The target is an ASCH domain-containing protein from Bacilli.

Target sequence: METKIKQFWDDFAAEHGLVNVSEPEAWSFGTDADTLAQLVKQGIKTATTSGFELYAFDNDPLPKVGEYNIILDSQNEPVCVTKTKVVEVLPFKYISAEHAYHEGEGDRSYDYWHQVHVDFFTKEYASYNATFTPESKCVCEVFELVE

Starting minibinder: RRLIWELSEEAYAFFRILQRVVREYGWKALRRYYEEMLPELPEEEREYLEAAYEEVVRMMRRPGQ

Here is the predicted structure of the unmutated complex.
């Protein structure tokens, strides 16, 4: 398994002339990983939202502009590569309908996006004995598919 | 920092189990499974489970939808 992901990156980097770049993170979306990965590959999904406090809970650095990412499916097979373009931290309640649309989920409406993310973050924060609220800070990323 | 492709085969087997626990039962269930399983393992296997747990948290915490 490990070899397939590394081989994918080595081949991708060679094809795109990526020299002396930091090795990418490889990860999958927490829910519906196959669907969301395909949305990214199709250019429909160009944004994502994470809980800001979760980075501190896990002692992880925030994402940075310019980072490459390997998006995996539910079987940990590489689907595509993205490059982070925007990283912005703001309260959940201020996330725009435009951002929600670019997350590409369901009917791409704010109402659908909002309900799904309230449900998701409520469960995720509870696992750390924390409470997600409309005031909770979120990390909003915009990324581009690298073709 | 490159964690998933740096896992041993043994740790990766645990990673796949933990990954399914999170997907099917959630993060609370994952934490309970880990805490209950860890003391039941021989010392060497504990290191594999610990590495897998760390990687599942790091890799799957970036869910965004």

All structures here are modeled, so read every binding effect as a prediction, not a measurement.

## Candidate 1: W27F

Introduced into this binder, W27F is a predicted improvement for binding. The starting design has no dependable pose, whereas Phe27, in the binder's second helix, now rests against target Phe120 and Glu124. The smaller, wholly nonpolar ring may fit that helical surface more easily than tryptophan. This becomes the parent.

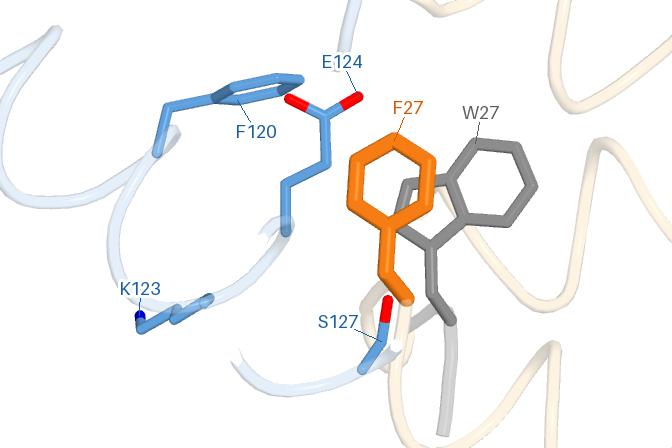
W27F near target Phe120, Lys123, Glu124 and Ser127, with the old side chain gray, the new one orange and target residues blue. The close-ups each come from a single predicted structure, whose polar contacts are dashed; the text goes by what most predictions agree on, which may be fewer bonds.

## Candidate 2: R2I/V57K

So here's the deal with R2I/V57K: it's predicted to bind better. In the binder's third helix, Val57 only grazes target Asp58 and Tyr128, while Lys57 forms a salt bridge with Asp58. Binder position 2 makes no lasting contact as either residue. Elsewhere, binder Arg16 gains a hydrogen bond to target Gln75, though binder Glu54 now sits near the like-charged Asp58. The salt bridge is a plausible reason for the gain, but the changes aren't separated. Both carry forward.

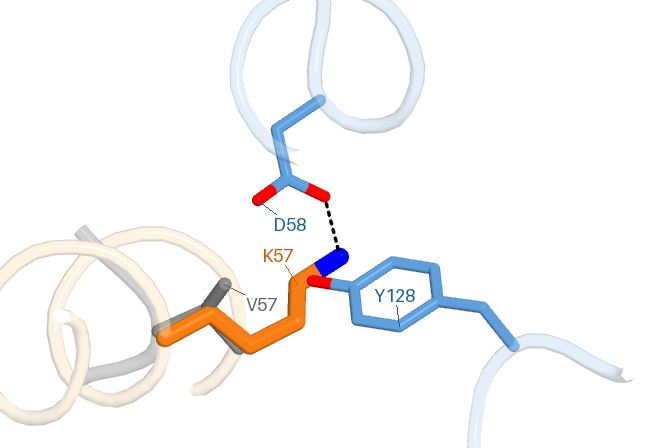
V57K with target Asp58 and Tyr128.

## Candidate 3: W5E

The W5E variant's predicted engagement with the target fades sharply. Trp5, in the binder's opening loop, lies across a broad target patch including Ile5, Pro24, Ala26 and Ile70. With glutamate, the model can't place the binder reliably, probably because this parent depends on that large hydrophobic contact. The parent stays.

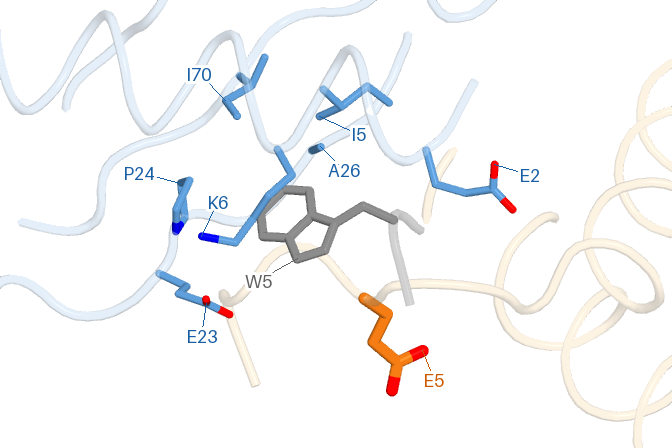
W5E overlaid on the parent's pose, near target Ile5, Pro24, Ala26 and Ile70.

## Candidate 4: R16K

R16K comes out as a neutral change for predicted binding. Arg16, in the binder's first helix, hydrogen-bonds to target Gln75, while the shorter lysine finds no regular partner. Binder Gln65 also loses touch with target Tyr112. Neither contact seems essential in this parent, which is kept.

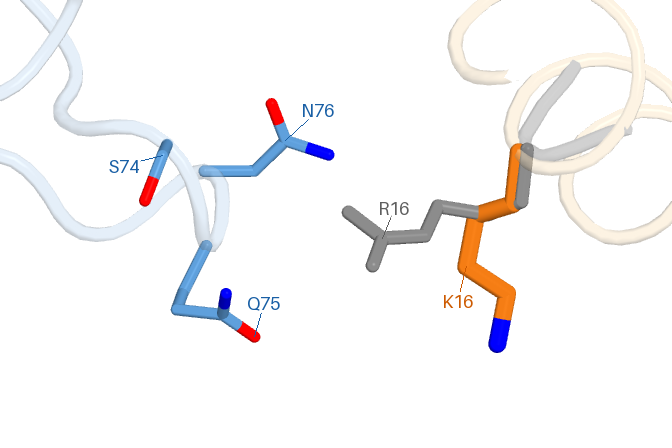
R16K beside target Ser74, Gln75 and Asn76.

## Candidate 5: Q19E/P63M

With Q19E/P63M, the prediction is worse binding. Binder position 19 hydrogen-bonds to target Asn76 either way. In the binder's tail, Pro63 sits against target Phe120 and Phe121, whereas Met63 meets His117 and Phe120. Binder Arg23 also loses its bond to the target's Ser74 backbone. Rigid proline may suit this aromatic patch better, though the added charge at 19 could also matter. Neither change is kept.

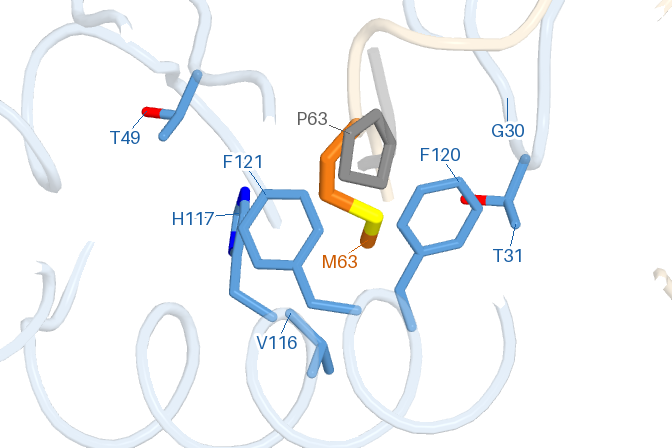
P63M near target Val116, His117, Phe120 and Phe121.

## Candidate 6: L3R/W5E

The L3R/W5E variant's engagement with the target is predicted to intensify greatly. Binder Leu3 leans on target Glu23, while Arg3 forms a salt bridge with target Glu25, taking over from binder Arg1. Arg1 now makes backbone-to-backbone hydrogen bonds with target Glu23 and Pro24.

Binder Glu5 gives up tryptophan's broad patch and hydrogen-bonds to the backbone of target Lys4, Ile5 and Lys6. These begin a helix, where exposed amide groups welcome a carboxylate. Since W5E alone does badly, Arg3 apparently enables a rearranged loop in which glutamate is useful. L3R isn't tested alone. The pair becomes the new parent.

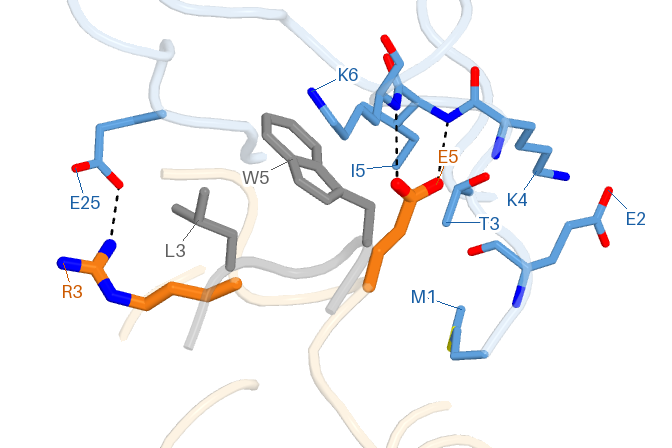
L3R/W5E with target Met1 through Lys6 and Glu25.

## Candidate 7: E9F/R31A

Introduced into this parent, E9F/R31A is a major predicted setback. Binder Glu9 only brushes target Met1, and Phe9 finds no lasting contact. In the binder's second helix, Arg31 hydrogen-bonds to target Asn129 and the Ser127 backbone, whereas alanine merely touches Ser127. Binder Arg1 also loses its backbone pairing. The missing hydrogen bonds may explain the drop, but either change could be responsible. Both are discarded.

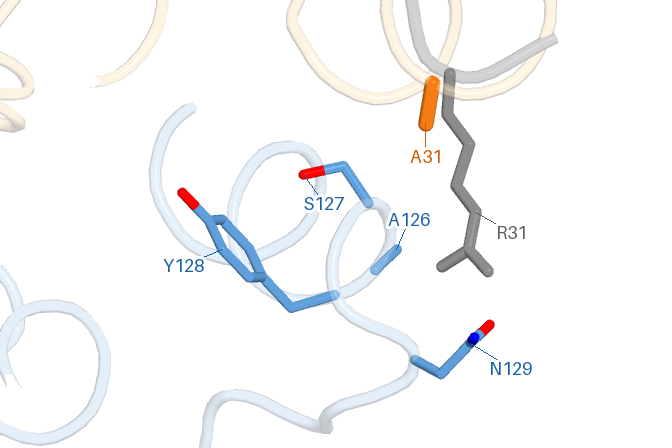
R31A beside target Ala126 through Asn129.

## Candidate 8: E5K/R58M

Here's the deal with E5K/R58M: it's expected to bind far worse. No trustworthy pose emerges. Lysine at binder position 5 can't accept hydrogen bonds from the target's helix start. Methionine at binder position 58 can't reproduce arginine's salt bridge with target Asp60 or its bond to the target's Asp58 backbone. Either loss could be enough, and the parent stands.

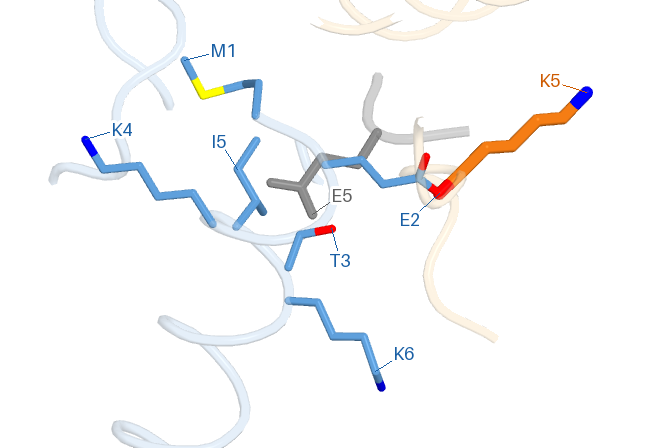
E5K near target Met1 through Lys6.

## Candidate 9: R1H/E5K

Predicted engagement drops steeply for R1H/E5K. Again the binder has no settled placement. Binder Arg1 holds target Glu23 and Pro24 through its backbone, which histidine could in principle do too. That makes E5K the likelier culprit, since it puts positive charge at a helix end that favors negative charge, though it isn't isolated. The parent is unchanged.

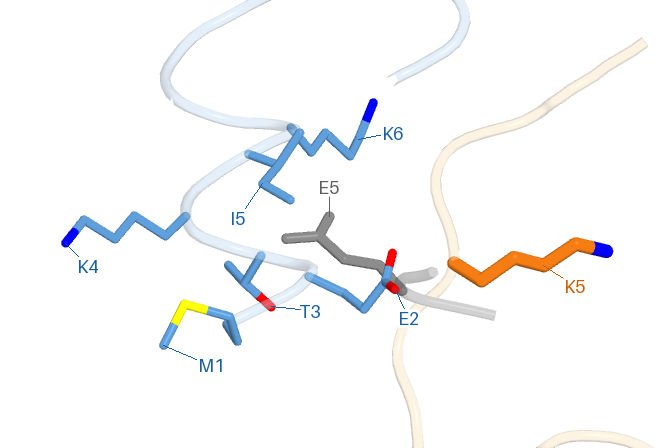
E5K, from the R1H/E5K variant, near target Met1 through Lys6.

## Candidate 10: K57Q

K57Q is a large setback for modeled binding. Binder Lys57 forms a salt bridge with target Asp58 and lies against Tyr128. Glutamine is polar but uncharged, and with it the pose becomes uncertain. As a single change, this is good evidence that lysine matters here, probably through its charge. Lys57 stays.

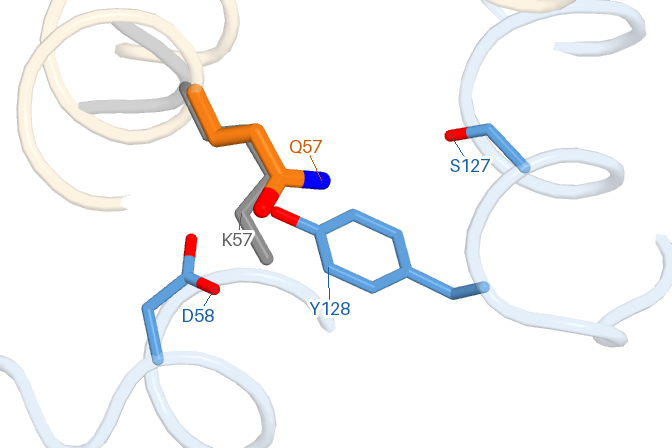
K57Q overlaid on the parent's pose, with target Asp58, Ser127 and Tyr128.

## Candidate 11: R16S/R31Y

As for R16S/R31Y, it's predicted to bind much worse. In this parent, binder Arg16 hydrogen-bonds to target Gln75 and the Ser74 backbone, and binder Arg31 to target Ser127 and Asn129. The variant yields no reliable complex. Serine may be too short and tyrosine too rigid to stand in, but their effects can't be separated. Both arginines remain.

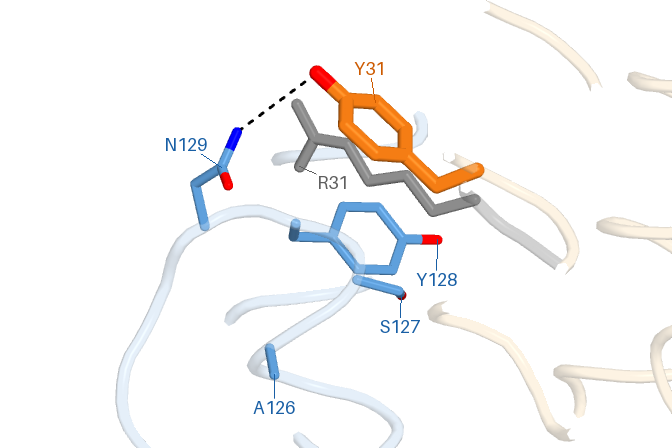
R31Y beside target Ala126 through Asn129.

## Candidate 12: L7I

The L7I variant's engagement likely fades a great deal. Leu7, in the binder's opening loop, hardly reaches target Met1, yet isoleucine leaves the model without a credible pose. The contacts don't explain this. Branching next to the backbone might disturb the loop's shape. Leucine is retained.

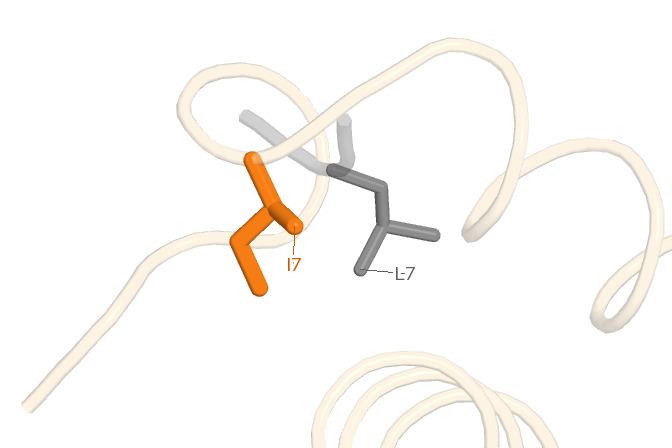
L7I overlaid on the parent's pose, with no target residue close enough to draw.

## Candidate 13: I4T/E5D

Introduced together, I4T/E5D is a severe predicted setback. Binder Ile4 rests on target Asn76, and binder Glu5 caps the target's first helix. The variant can't be placed with any certainty. Threonine offers less nonpolar surface, and aspartate keeps the charge but has less reach, so both may contribute. Neither carries forward.

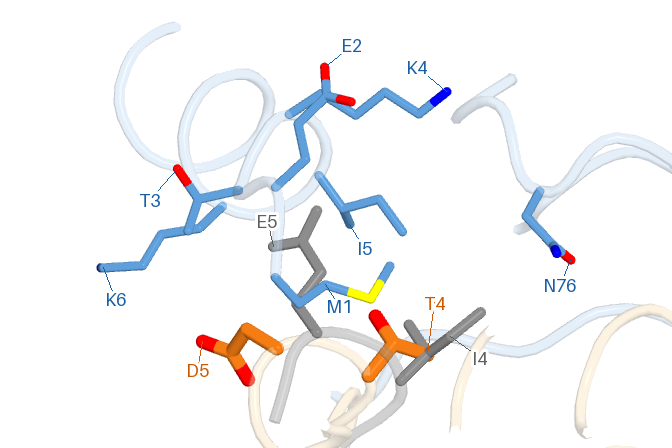
I4T/E5D overlaid on the parent's pose, with target Met1 through Lys6 and Asn76.

## Candidate 14: M59L

The deal with M59L is that it's expected to bind far worse. Met59, in the binder's third helix, nestles against target Trp27 and Ser28, while leucine touches Ala26 instead. Both side chains are hydrophobic, so shape is the likely issue: long, flexible methionine seems to reach a spot that branched leucine misses. The parent keeps Met59.

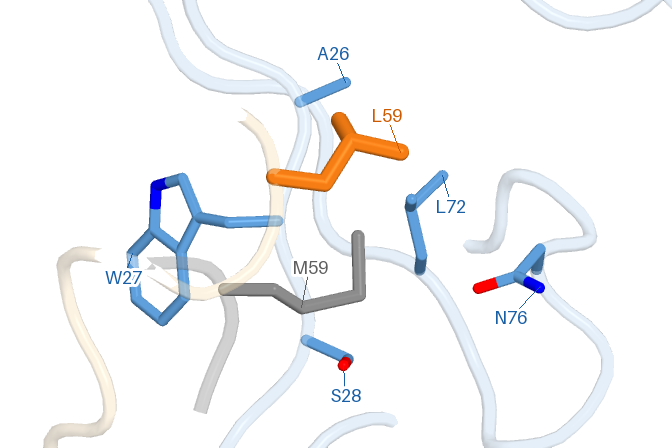
M59L near target Ala26, Trp27 and Ser28.

## Candidate 15: I2V/M60L

Modeled engagement falls away sharply with I2V/M60L. Binder Ile2 lies against target Ile5, Lys6 and Glu23, and binder Met60 against target Gly30. These mild-looking changes leave no convincing pose. Valine may underfill its site, or leucine may sit badly against the backbone exposed at glycine. Both are dropped.

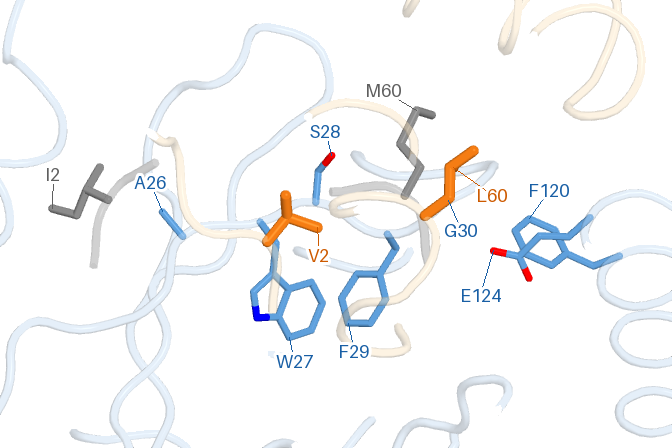
I2V/M60L overlaid on the parent's pose, with target Ala26 through Gly30, Phe120 and Glu124.

## Candidate 16: E5D/R31Q

E5D/R31Q is a setback for predicted binding. Binder Asp5 still bonds to the backbone of target Lys6, but no longer to Lys4 or Ile5. Binder Gln31 keeps the bond to target Ser127 and loses Asn129. Both shorter side chains seem to do only part of the job, and gains elsewhere, such as binder Gln65 pairing with the target's Gly106 backbone, don't compensate. The parent holds.

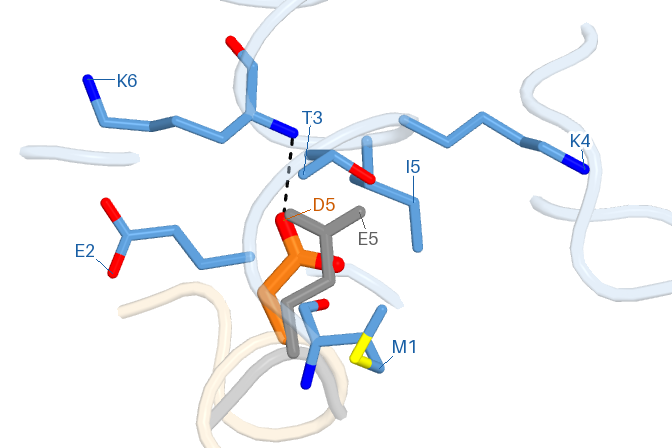
E5D near target Met1 through Lys6.

## Candidate 17: F27S/R61M

Here's how F27S/R61M fares: it's predicted to bind far worse. The model finds no dependable arrangement. Serine removes the binder's ring from target Phe120 and Glu124. Arg61, in the binder's tail, lies along target Ser50, Leu54 and Tyr55 and forms salt bridges with target Asp58 and Asp60, which methionine cannot make. Either loss could explain the result, and neither change is kept.

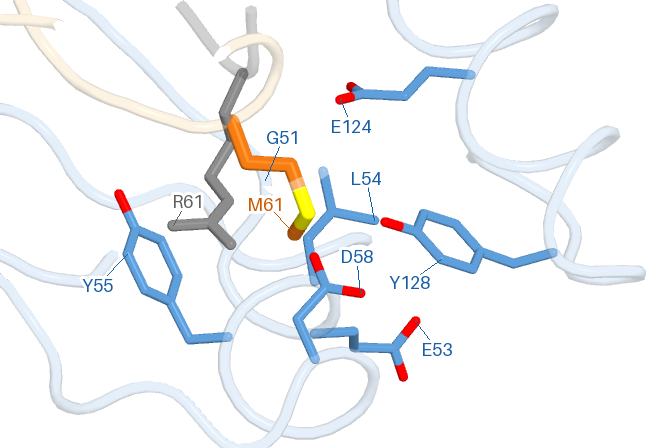
R61M overlaid on the parent's pose, near target Leu54, Tyr55 and Asp58.

## Candidate 18: I4Y/R61K

The I4Y/R61K variant's engagement likely weakens drastically. Its placement is again unresolved. Lysine keeps the charge at binder position 61 but lacks arginine's broad guanidinium group, which may be needed to span target Asp58 and Asp60. Tyrosine at binder position 4 could equally crowd target Asn76. The parent remains.

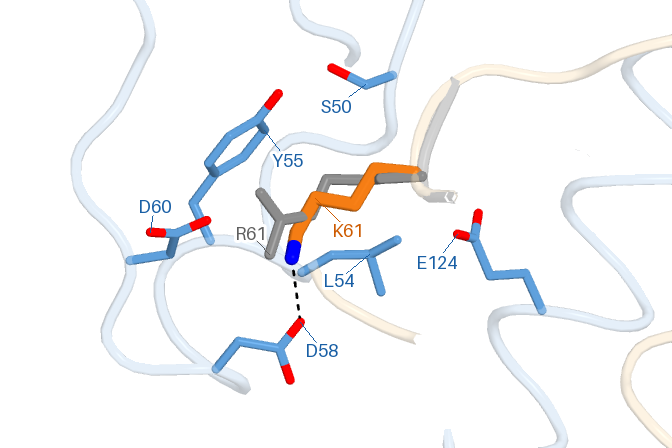
R61K near target Leu54, Tyr55, Asp58 and Asp60.

## What this target wants

The best design is candidate 6, carrying R2I/L3R/W5E/W27F/V57K. It has a confidently modeled interface and is predicted to bind far better than the start.

Final sequence: RIRIEELSEEAYAFFRILQRVVREYGFKALRRYYEEMLPELPEEEREYLEAAYEEVKRMMRRPGQ

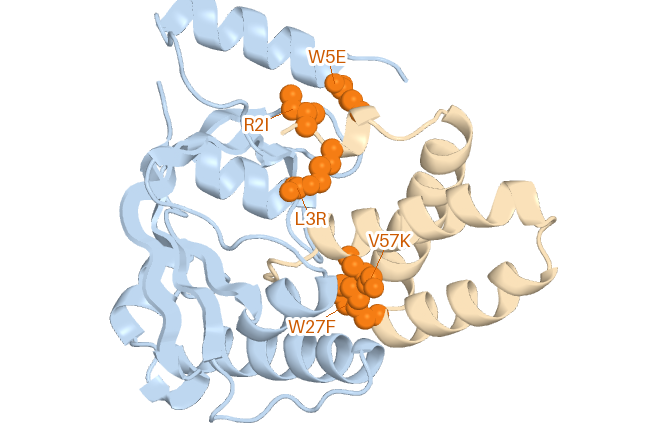
The final complex, with the target pale blue, the binder pale orange and side chains that differ from the start as orange spheres.

The predictions favor positive side chains facing the target's acidic residues: binder Arg3 at Glu25, binder Lys57, Arg58 and Arg61 around Asp58 and Asp60, and binder Arg62 at Glu141. At the start of the target's first helix, they favor binder Glu5, provided Arg3 accompanies it. Long hydrogen-bond donors appear to suit the polar edges, especially binder Arg31 at target Ser127 and Asn129.

Nonpolar contacts seem to need particular shapes: binder Phe27 and Pro63 against target Phe120, and binder Met59 against target Trp27 and Ser28. Single changes give the clearest support for binder Phe27, Lys57, Met59 and Leu7, while the other preferences rest on paired changes or contacts alone.

The predictions argue against removing the binder's charges near target Asp58 and Asp60, and against shortening or reversing the charge of binder Glu5. They also discourage assuming that a similar side chain is a safe one, since L7I and M59L each cost a great deal of predicted binding.